# Side-chain choices in an antibody against a Polaribacter receiver domain

The surface this antibody Fv covers is mostly helical, with exposed methionine and phenylalanine among charged side chains and a strand and polar loop to one side. It belongs to a response regulator receiver domain-containing protein from Polaribacter. All structures and shifts in binding described here are computed, and none has been checked by experiment.

Target sequence: MLQKKVKILLIENDEMEIFKFKRALSSKFSDFTIIFANNGKEALSILENCFPDIILLDLNMPDINGFDFLTNVKNLSQIKHIPIIVLTTSNNINDIKKCYKLGIAGYLLKSLNDEDYLIKINKIMKYWSVNDFIRK

Starting antibody: VH: QVQLVQSGAEVKKPGASVKVSCKASGYSLINILIHWVRQAPGQGLEWMGRINYSFGLTKYAPRLQDRVTMTRDTSTSTVYMELSSLRSEDTAVYYCARSHVDMLSIDYWGQGTTVTVSS VL: DVVMTQSPLSLPVTLGQPASISCKSSQSLLVFLTISFLNWFQQRPGQSPRRLIYEASIRASGVPDRFSGSGSGTDFTLKISRVEAEDVGVYYCMQSFQAPWTFGQGTRLEIK

The predicted pose of the binder on its target:
């Protein structure tokens, strides 16, 4: 199977977290494009004209919380099919339940241990790298 | 080729404000942060803060956050740093500098703008 | 704030001889066990700073290979294998691990 270039929208406002994610991807994957948004509002604006294969969402953003983003995407027919993977520090079961009710494709607790973070990112991207995506 | 071109030297009195511009040339500024760093005469370097060019989001050094404002004008590819309530110890060369949002390092520096605060 | 401490602050060197500058941080700059967010800059007289090294040991594009960085965590070293006349200036380390980004005091390299 030919390896396809994966287009990722990362919704994250912290430069160190952005660096960690890019470094984790680069260790195993050579064919990816990362688009960055610093909050859900900016992400929704990007999604008007750009259709990523996968969205990674940090729930804890300063302007619009991640739940508002999830609700907005669920109601937009052109983008509601895009898998959203939550990457967050929250271990609250109510947050997990709420996210899955809103149709996320996965929920990852950010690890304090950098090695565990690397393993988690590599595992989920390995899974998605063999998936077929809806593209134009 | 990246270029950061700053506005010219300024002389100000204590209590005034100064606004320094930094124009980036000739390419996409998506995923670019513009930092401001100053250097008092004969002294070292002090990071003042940075602005995300695309989104206008700022982060300021706590020591300066009450007096510094960074803005951008996407139509002219220009970033501004304004420092208010000037004091004589604000006399310095002010540099703008660039990083990418996914890198934690400054890769290019502007030429510097001398700001002199004297009574 | 992370405090960056350089030594020496003044470094007279004979042309063609090696030079070494130490930088210590008040806390670890290490991420992923192998990446330290430590940068080295050179400021020649009358000029803007120029990046030499990032991530403690990666030489920036266009920087001569006589410059090298080493160290991890809290202790870092910039080395110049053979000092040339154009190397005169002030050298700064900077941590980019957490805001505010902070610089060492600077090391003035002079030809004696």
């Amino acid at each position: 199977m030919l390896q396809k270039k994966v287009k990722i929208l990362l919704i994250e406002n912290d430069e160190m977290e952005i660096f960690k994610f890019k470094r984790a991807l680069s260790s195993k994957f050579s064919d990816f494009t990362i688009i960055f948004a610093n909050n859900g509002k900016e992400a929704l604006s990007i999604l008007e004209n750009c259709f990523p294969d996968i969205i990674l969402l940090d729930l804890n953003m300063p302007d619009i919380n991640g739940f508002d983003f999830l609700t907005n995407v669920k109601n937009l027919s052109q983008i509601k099919h895009i898998p959203i993977i939550v990457l967050t520090t929250s271990n609250n079961i109510n947050d997990i339940k709420k996210c899955y009710k809103l149709g996320i494709a996965g929920y990852l607790l950010k690890s304090l241990n950098d090695e565990d973070y690397l393993i988690k990112i590599n595992k989920i991207m390995k899974y998605w790298s063999v998936n077929d995506f809806i593209r134009k | 080729q990246v270029q950061l071109v700053q506005s010219g030297a300024e002389v100000k009195k204590p209590g005034a404000s100064v606004k320094v511009s930094c124009k980036a040339s000739g390419y996409s500024l998506i995923n670019i942060l513009i930092h401001w760093v100053r250097q008092a005469p004969g002294q070292g370097l002090e990071w003042m803060g940075r602005i995300n060019y695309s989104f206008g989001l700022t982060k300021y050094a706590p020591r300066l956050q009450d007096r510094v404002t960074m803005t951008r004008d996407t139509s002219t590819s220009t970033v501004y740093m304004e420092l208010s309530s000037l004091r004589s110890e604000d006399t310095a060369v002010y540099y703008c500098a660039r990083s990418h949002v996914d890198m934690l390092s400054i890769d290019y520096w502007g030429q510097g703008t001398t700001v002199t605060v004297s009574s | 704030d992370v405090v960056m401490t350089q030594s020496p602050l003044s470094l007279p060197v004979t042309l063609g001889q090696p030079a070494s500058i130490s930088c210590k941080s008040s806390q670890s700059l290490l991420v992923f066990l192998t990446i330290s967010f430590l940068n080295w800059f050179q400021q020649r007289p009358g000029q803007s700073p120029r990046r030499l090294i990032y991530e403690a040991s990666i030489r920036a594009s266009g920087v001569p290979d006589r410059f090298s960085g080493s160290g991890s965590g809290t202790d870092f070293t910039l080395k110049i294998s053979r000092v040339e006349a154009e190397d005169v200036g002030v050298y700064y380390c900077m941590q980019s691990f957490q805001a505010p980004w902070t610089f060492g005091q600077g090391t003035r390299l002079e030809i004696k």

H: and L: mark the antibody's heavy and light chains, and target residues have no prefix. Numbering is sequential along each chain. Each mutant is compared with the parent sequence, meaning the best design so far.

## H:L33R

H:L33 in CDR-H1 rests against the acidic E15. Would a positively charged arginine do better?

Predicted binding is essentially unchanged, and leucine stays. Arginine touches E15 without forming a salt bridge, while H:K59 loses its bridge to that residue.

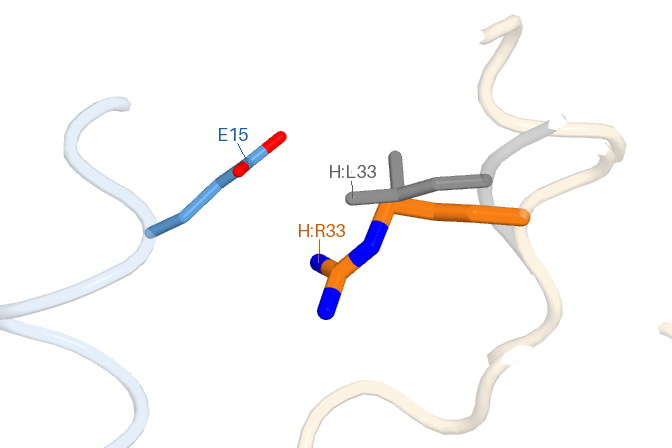
H:L33R beside E15, with the old side chain gray, the new one orange and target residues blue. The close-ups each come from a single predicted structure, whose polar contacts are dashed; the text follows the consensus of the predictions, so the two can differ.

## H:K59H

H:K59 in CDR-H2 forms a salt bridge with E15. Can histidine stand in?

Predicted binding is sharply reduced, so lysine stays. The mutant has no reliable modelled pose. Shorter and mostly neutral, histidine probably suits E15 poorly, although the previous mutant lost this bridge harmlessly, so the explanation is incomplete.

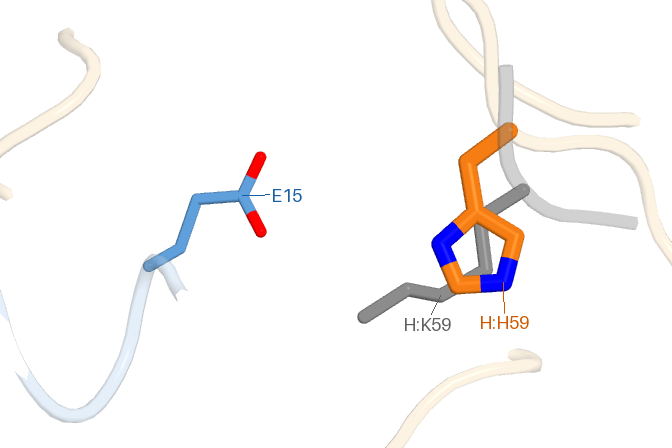
H:K59H beside E15.

## H:F55L

H:F55 in CDR-H2 lies against A37, N38 and E42. What happens with the smaller, still hydrophobic leucine?

A large reduction in predicted binding follows, and the change is dropped. The antibody cannot be placed with confidence, leaving no contacts to explain why.

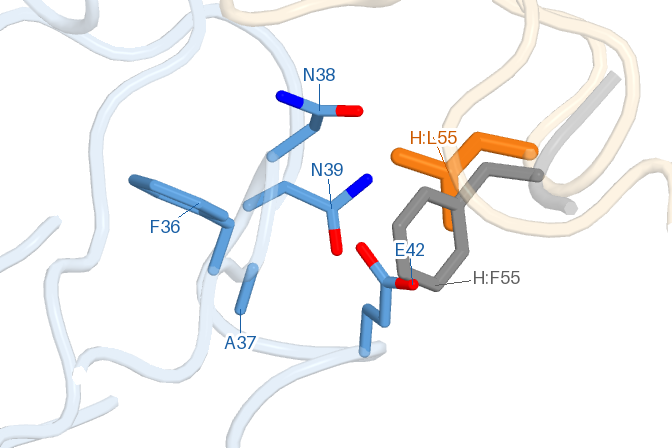
H:F55L near A37, N38 and E42.

## L:V31I

L:V31 in CDR-L1 touches M16 and K20. What does isoleucine's extra carbon do?

It reduces predicted binding, and valine stays. The pose is uncertain, but the space may be too tight for a larger side chain.

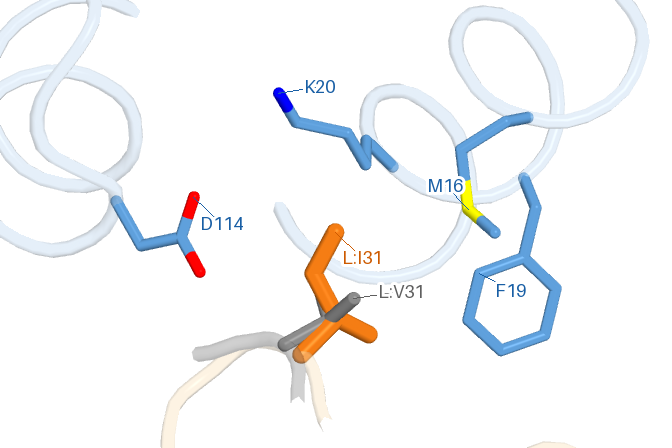
L:V31I among M16, F19, K20 and D114.

## H:F55S

Suppose the H:F55 ring, against A37, N38 and E42, gives way to a small, polar serine. What then?

Predicted binding is greatly improved, and this mutant becomes the parent sequence. Serine only grazes N38 and N39, while H:L57 gains contact with P62 and L:F32 with L118. This polar edge may prefer a small polar neighbor that lets the antibody settle. Shrinking the residue is not sufficient, given how leucine fares.

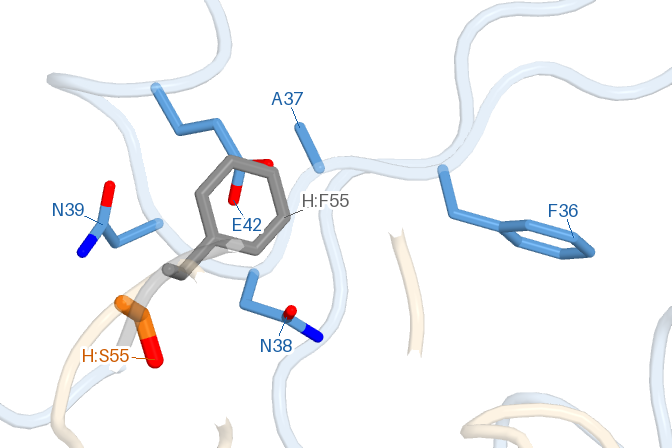
H:F55S near A37, N38, N39 and E42.

## L:F32W + L:F37Q

In CDR-L1, L:F32 touches K20, R23, D114, Y117 and L118, with a backbone hydrogen bond to D114. L:F37 covers M16 and F19. How do tryptophan and glutamine fare in their respective places?

Together they reduce predicted binding, and neither is kept. Tryptophan retains the old contacts and adds a hydrogen bond to the K20 backbone. Glutamine touches F19 but loses M16. Putting a polar group on that hydrophobic patch may be the cost, though the two effects cannot be separated.

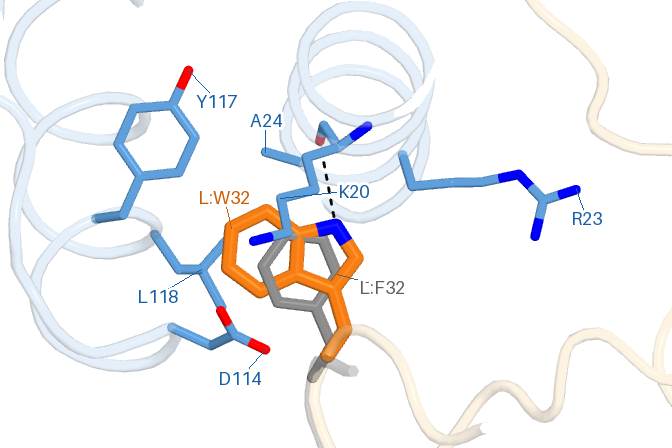
L:F32W among K20, R23, D114, Y117 and L118.

## H:V101N + L:F32R

H:V101 in CDR-H3 sits on F36, and L:F32 reaches from K20 and R23 across to D114, Y117 and L118. What if they become asparagine and arginine?

Predicted binding is greatly reduced, and the parent sequence stands. No dependable pose emerges. Asparagine may suit the F36 ring poorly, or K20 and R23 may repel arginine, or both.

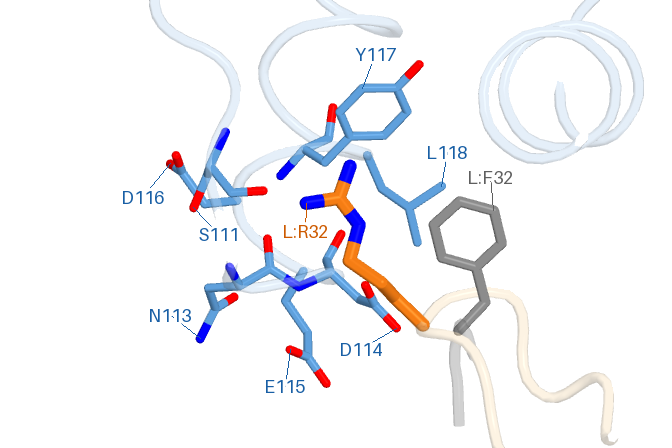
L:F32R, laid onto the earlier design's pose, near D114, E115, Y117 and L118.

## H:L104Y

H:L104 in CDR-H3 nestles against E15, M16 and F19. How does a tyrosine ring suit this spot?

The mutant shows much reduced predicted binding, so leucine remains. Without a trustworthy pose the cause is a guess, but tyrosine may be too bulky for the middle of the interface.

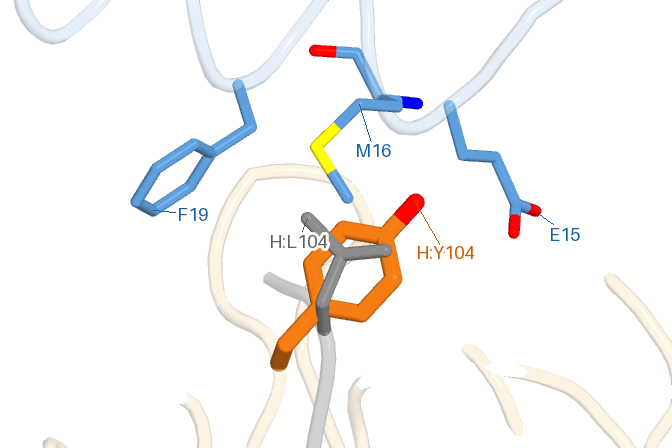
H:L104Y beside E15, M16 and F19.

## L:F32L + L:A99R

L:F32 lies among K20, R23, D114, Y117 and L118, whereas L:A99 in CDR-L3 has no consistent target contact. What comes of leucine at the first and arginine at the second?

Predicted binding improves, and both enter the parent sequence. Leucine keeps most of the ring's contacts and the backbone hydrogen bond to D114. Arginine forms salt bridges with D14 and E15. Those charge pairs plausibly help, but neither change can be credited alone.

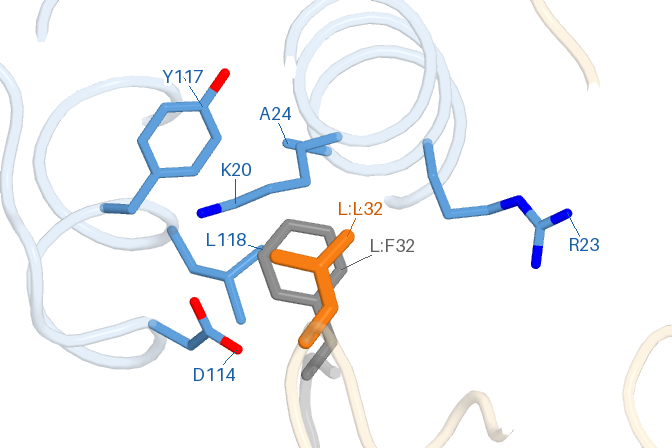
L:F32L among K20, R23, D114, Y117 and L118.

## H:S55N + L:R99T

H:S55 now hydrogen-bonds to N38, and L:R99 pairs with D14 and E15. Where do asparagine and threonine leave the design?

They leave predicted binding about the same and are not carried forward. Asparagine hydrogen-bonds to N38 and E42. Threonine makes no lasting contact, but H:K59 recovers a bridge to E15 that the parent sequence lacks. Gains may offset losses, or the arginine's bridges may matter less than they appear to.

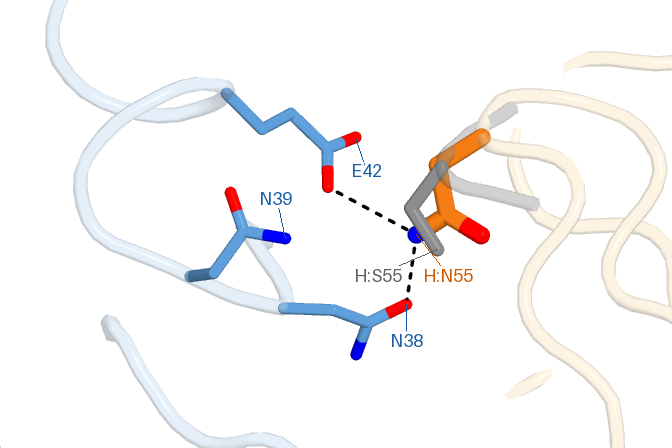
H:S55N near N38, N39 and E42.

## L:V31T

L:V31 still touches M16 and K20. Does it matter if threonine replaces one methyl group with a hydroxyl?

Predicted binding is strongly reduced, and valine is retained. No pose can be trusted, but since threonine is close to valine in size, polarity is the likely problem. Taken with isoleucine, this suggests a site that needs something both small and nonpolar.

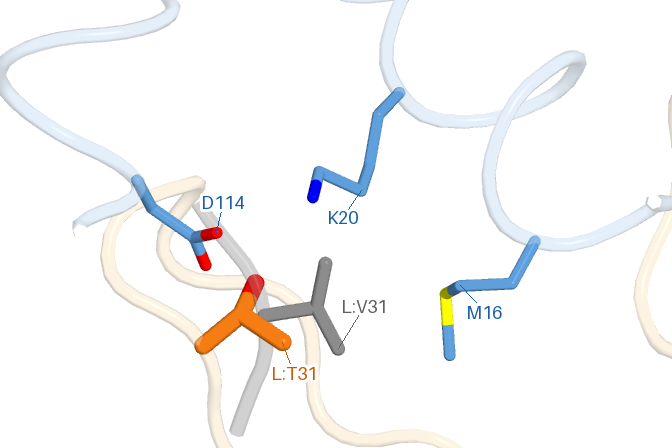
L:V31T beside M16, K20 and D114.

## L:E55D

L:E55 in CDR-L2 leans on F19 and forms a salt bridge with R23. What about aspartate, with the same charge on a shorter arm?

The change reduces predicted binding and is set aside. Aspartate holds neither contact, which suggests that reach matters as well as charge.

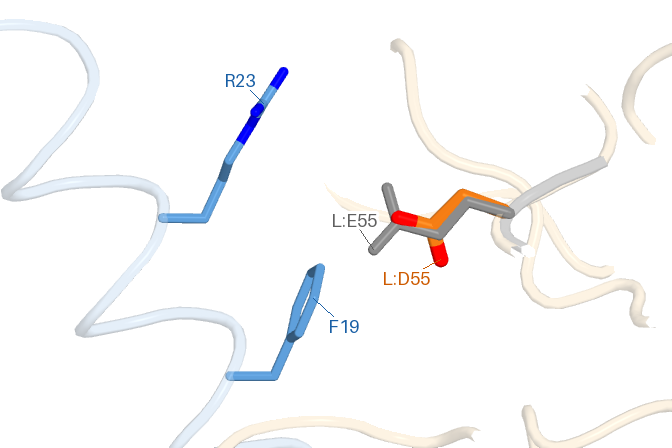
L:E55D near F19 and R23.

## L:F37L

The L:F37 ring covers M16 and F19. How does leucine compare?

Predicted binding is improved, and the change joins the parent sequence. Leucine keeps both contacts and L:V31 now reaches F19, although H:S55 lets go of N38. A smaller hydrophobic residue may allow CDR-L1 to fit the patch more closely.

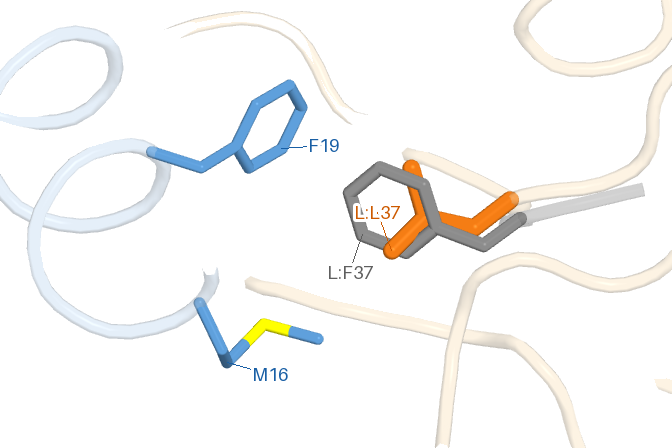
L:F37L beside M16 and F19.

## H:L33I + L:L33H

H:L33 touches E15, while L:L33 in CDR-L1 touches E115 and L118. What follows from isoleucine in the heavy chain and histidine in the light?

There is no clear shift in predicted binding, so both leucines stay. Isoleucine still meets E15, histidine only brushes D114, E115 and L118, and L:L32 loses Y117. Both positions may be tolerant, unless opposing effects cancel.

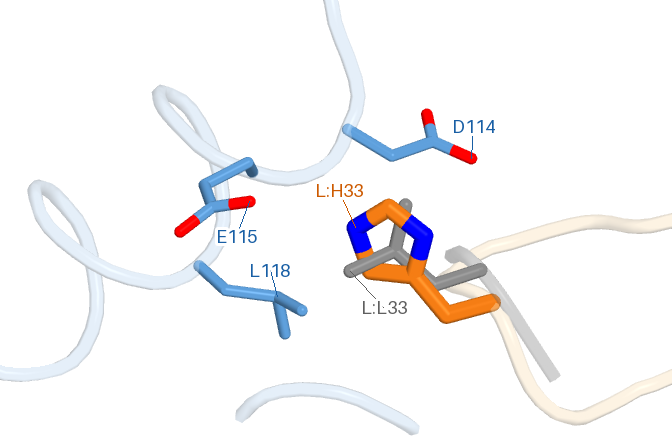
L:L33H near D114, E115 and L118.

## H:L104F + L:E55V

H:L104 contacts E15, M16 and F19, and L:E55 touches F19 while pairing with R23. How does the target receive phenylalanine and valine in their places?

Predicted binding is reduced by a wide margin, and neither change is kept. Phenylalanine meets the same residues as leucine, but valine scarcely reaches R23. Elsewhere, L:L33 loses L118 and L:R99 loses its bridge to D14. Both the missing R23 bridge and the ring's bulk could contribute, in line with the single changes at these positions.

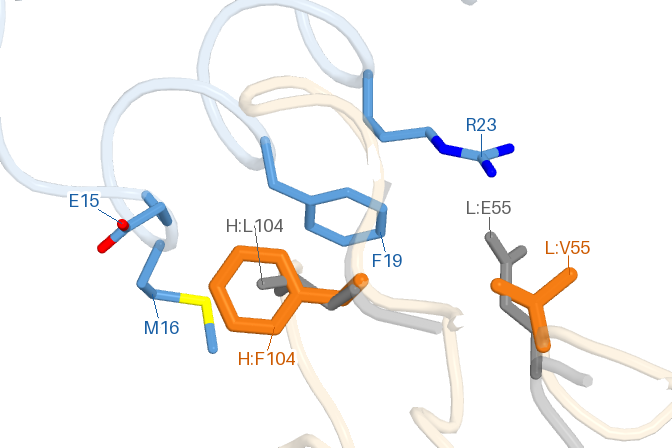
H:L104F + L:E55V with E15, M16, F19 and R23.

## The resulting design and what the target wants

The best design carries H:F55S + L:F32L + L:F37L + L:A99R, and its predicted binding is greatly improved over the start.

Final antibody: VH: QVQLVQSGAEVKKPGASVKVSCKASGYSLINILIHWVRQAPGQGLEWMGRINYSSGLTKYAPRLQDRVTMTRDTSTSTVYMELSSLRSEDTAVYYCARSHVDMLSIDYWGQGTTVTVSS VL: DVVMTQSPLSLPVTLGQPASISCKSSQSLLVLLTISLLNWFQQRPGQSPRRLIYEASIRASGVPDRFSGSGSGTDFTLKISRVEAEDVGVYYCMQSFQRPWTFGQGTRLEIK

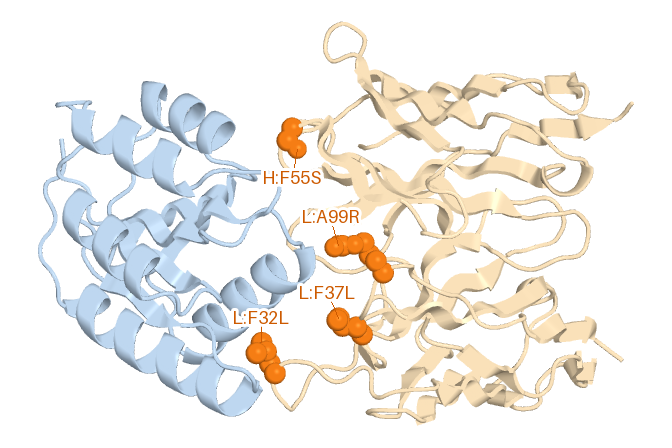
The whole final complex, with the target pale blue, the antibody pale orange and side chains that differ from the start as orange spheres.

The predictions favor moderately sized aliphatic side chains over M16 and F19: valine at L:31 and leucine at L:37 and H:104. On either side, L:L32 reaches toward Y117 and L118 while its backbone bonds to D114, and H:V101 covers I18 and F36.

Around this center, the favored design matches charges. L:E55 reaches R23, H:D102 pairs with K22, H:R50 with E15, and L:R99 with D14 and E15, though that last arginine's own contribution is unresolved. Beside N38, a small polar residue is preferred at H:55, even when it makes little contact.

The predictions argue against a larger or polar residue at L:31, an aromatic ring at H:104, a shorter side chain at L:55, histidine at H:59 and a bulky hydrophobic residue at H:55.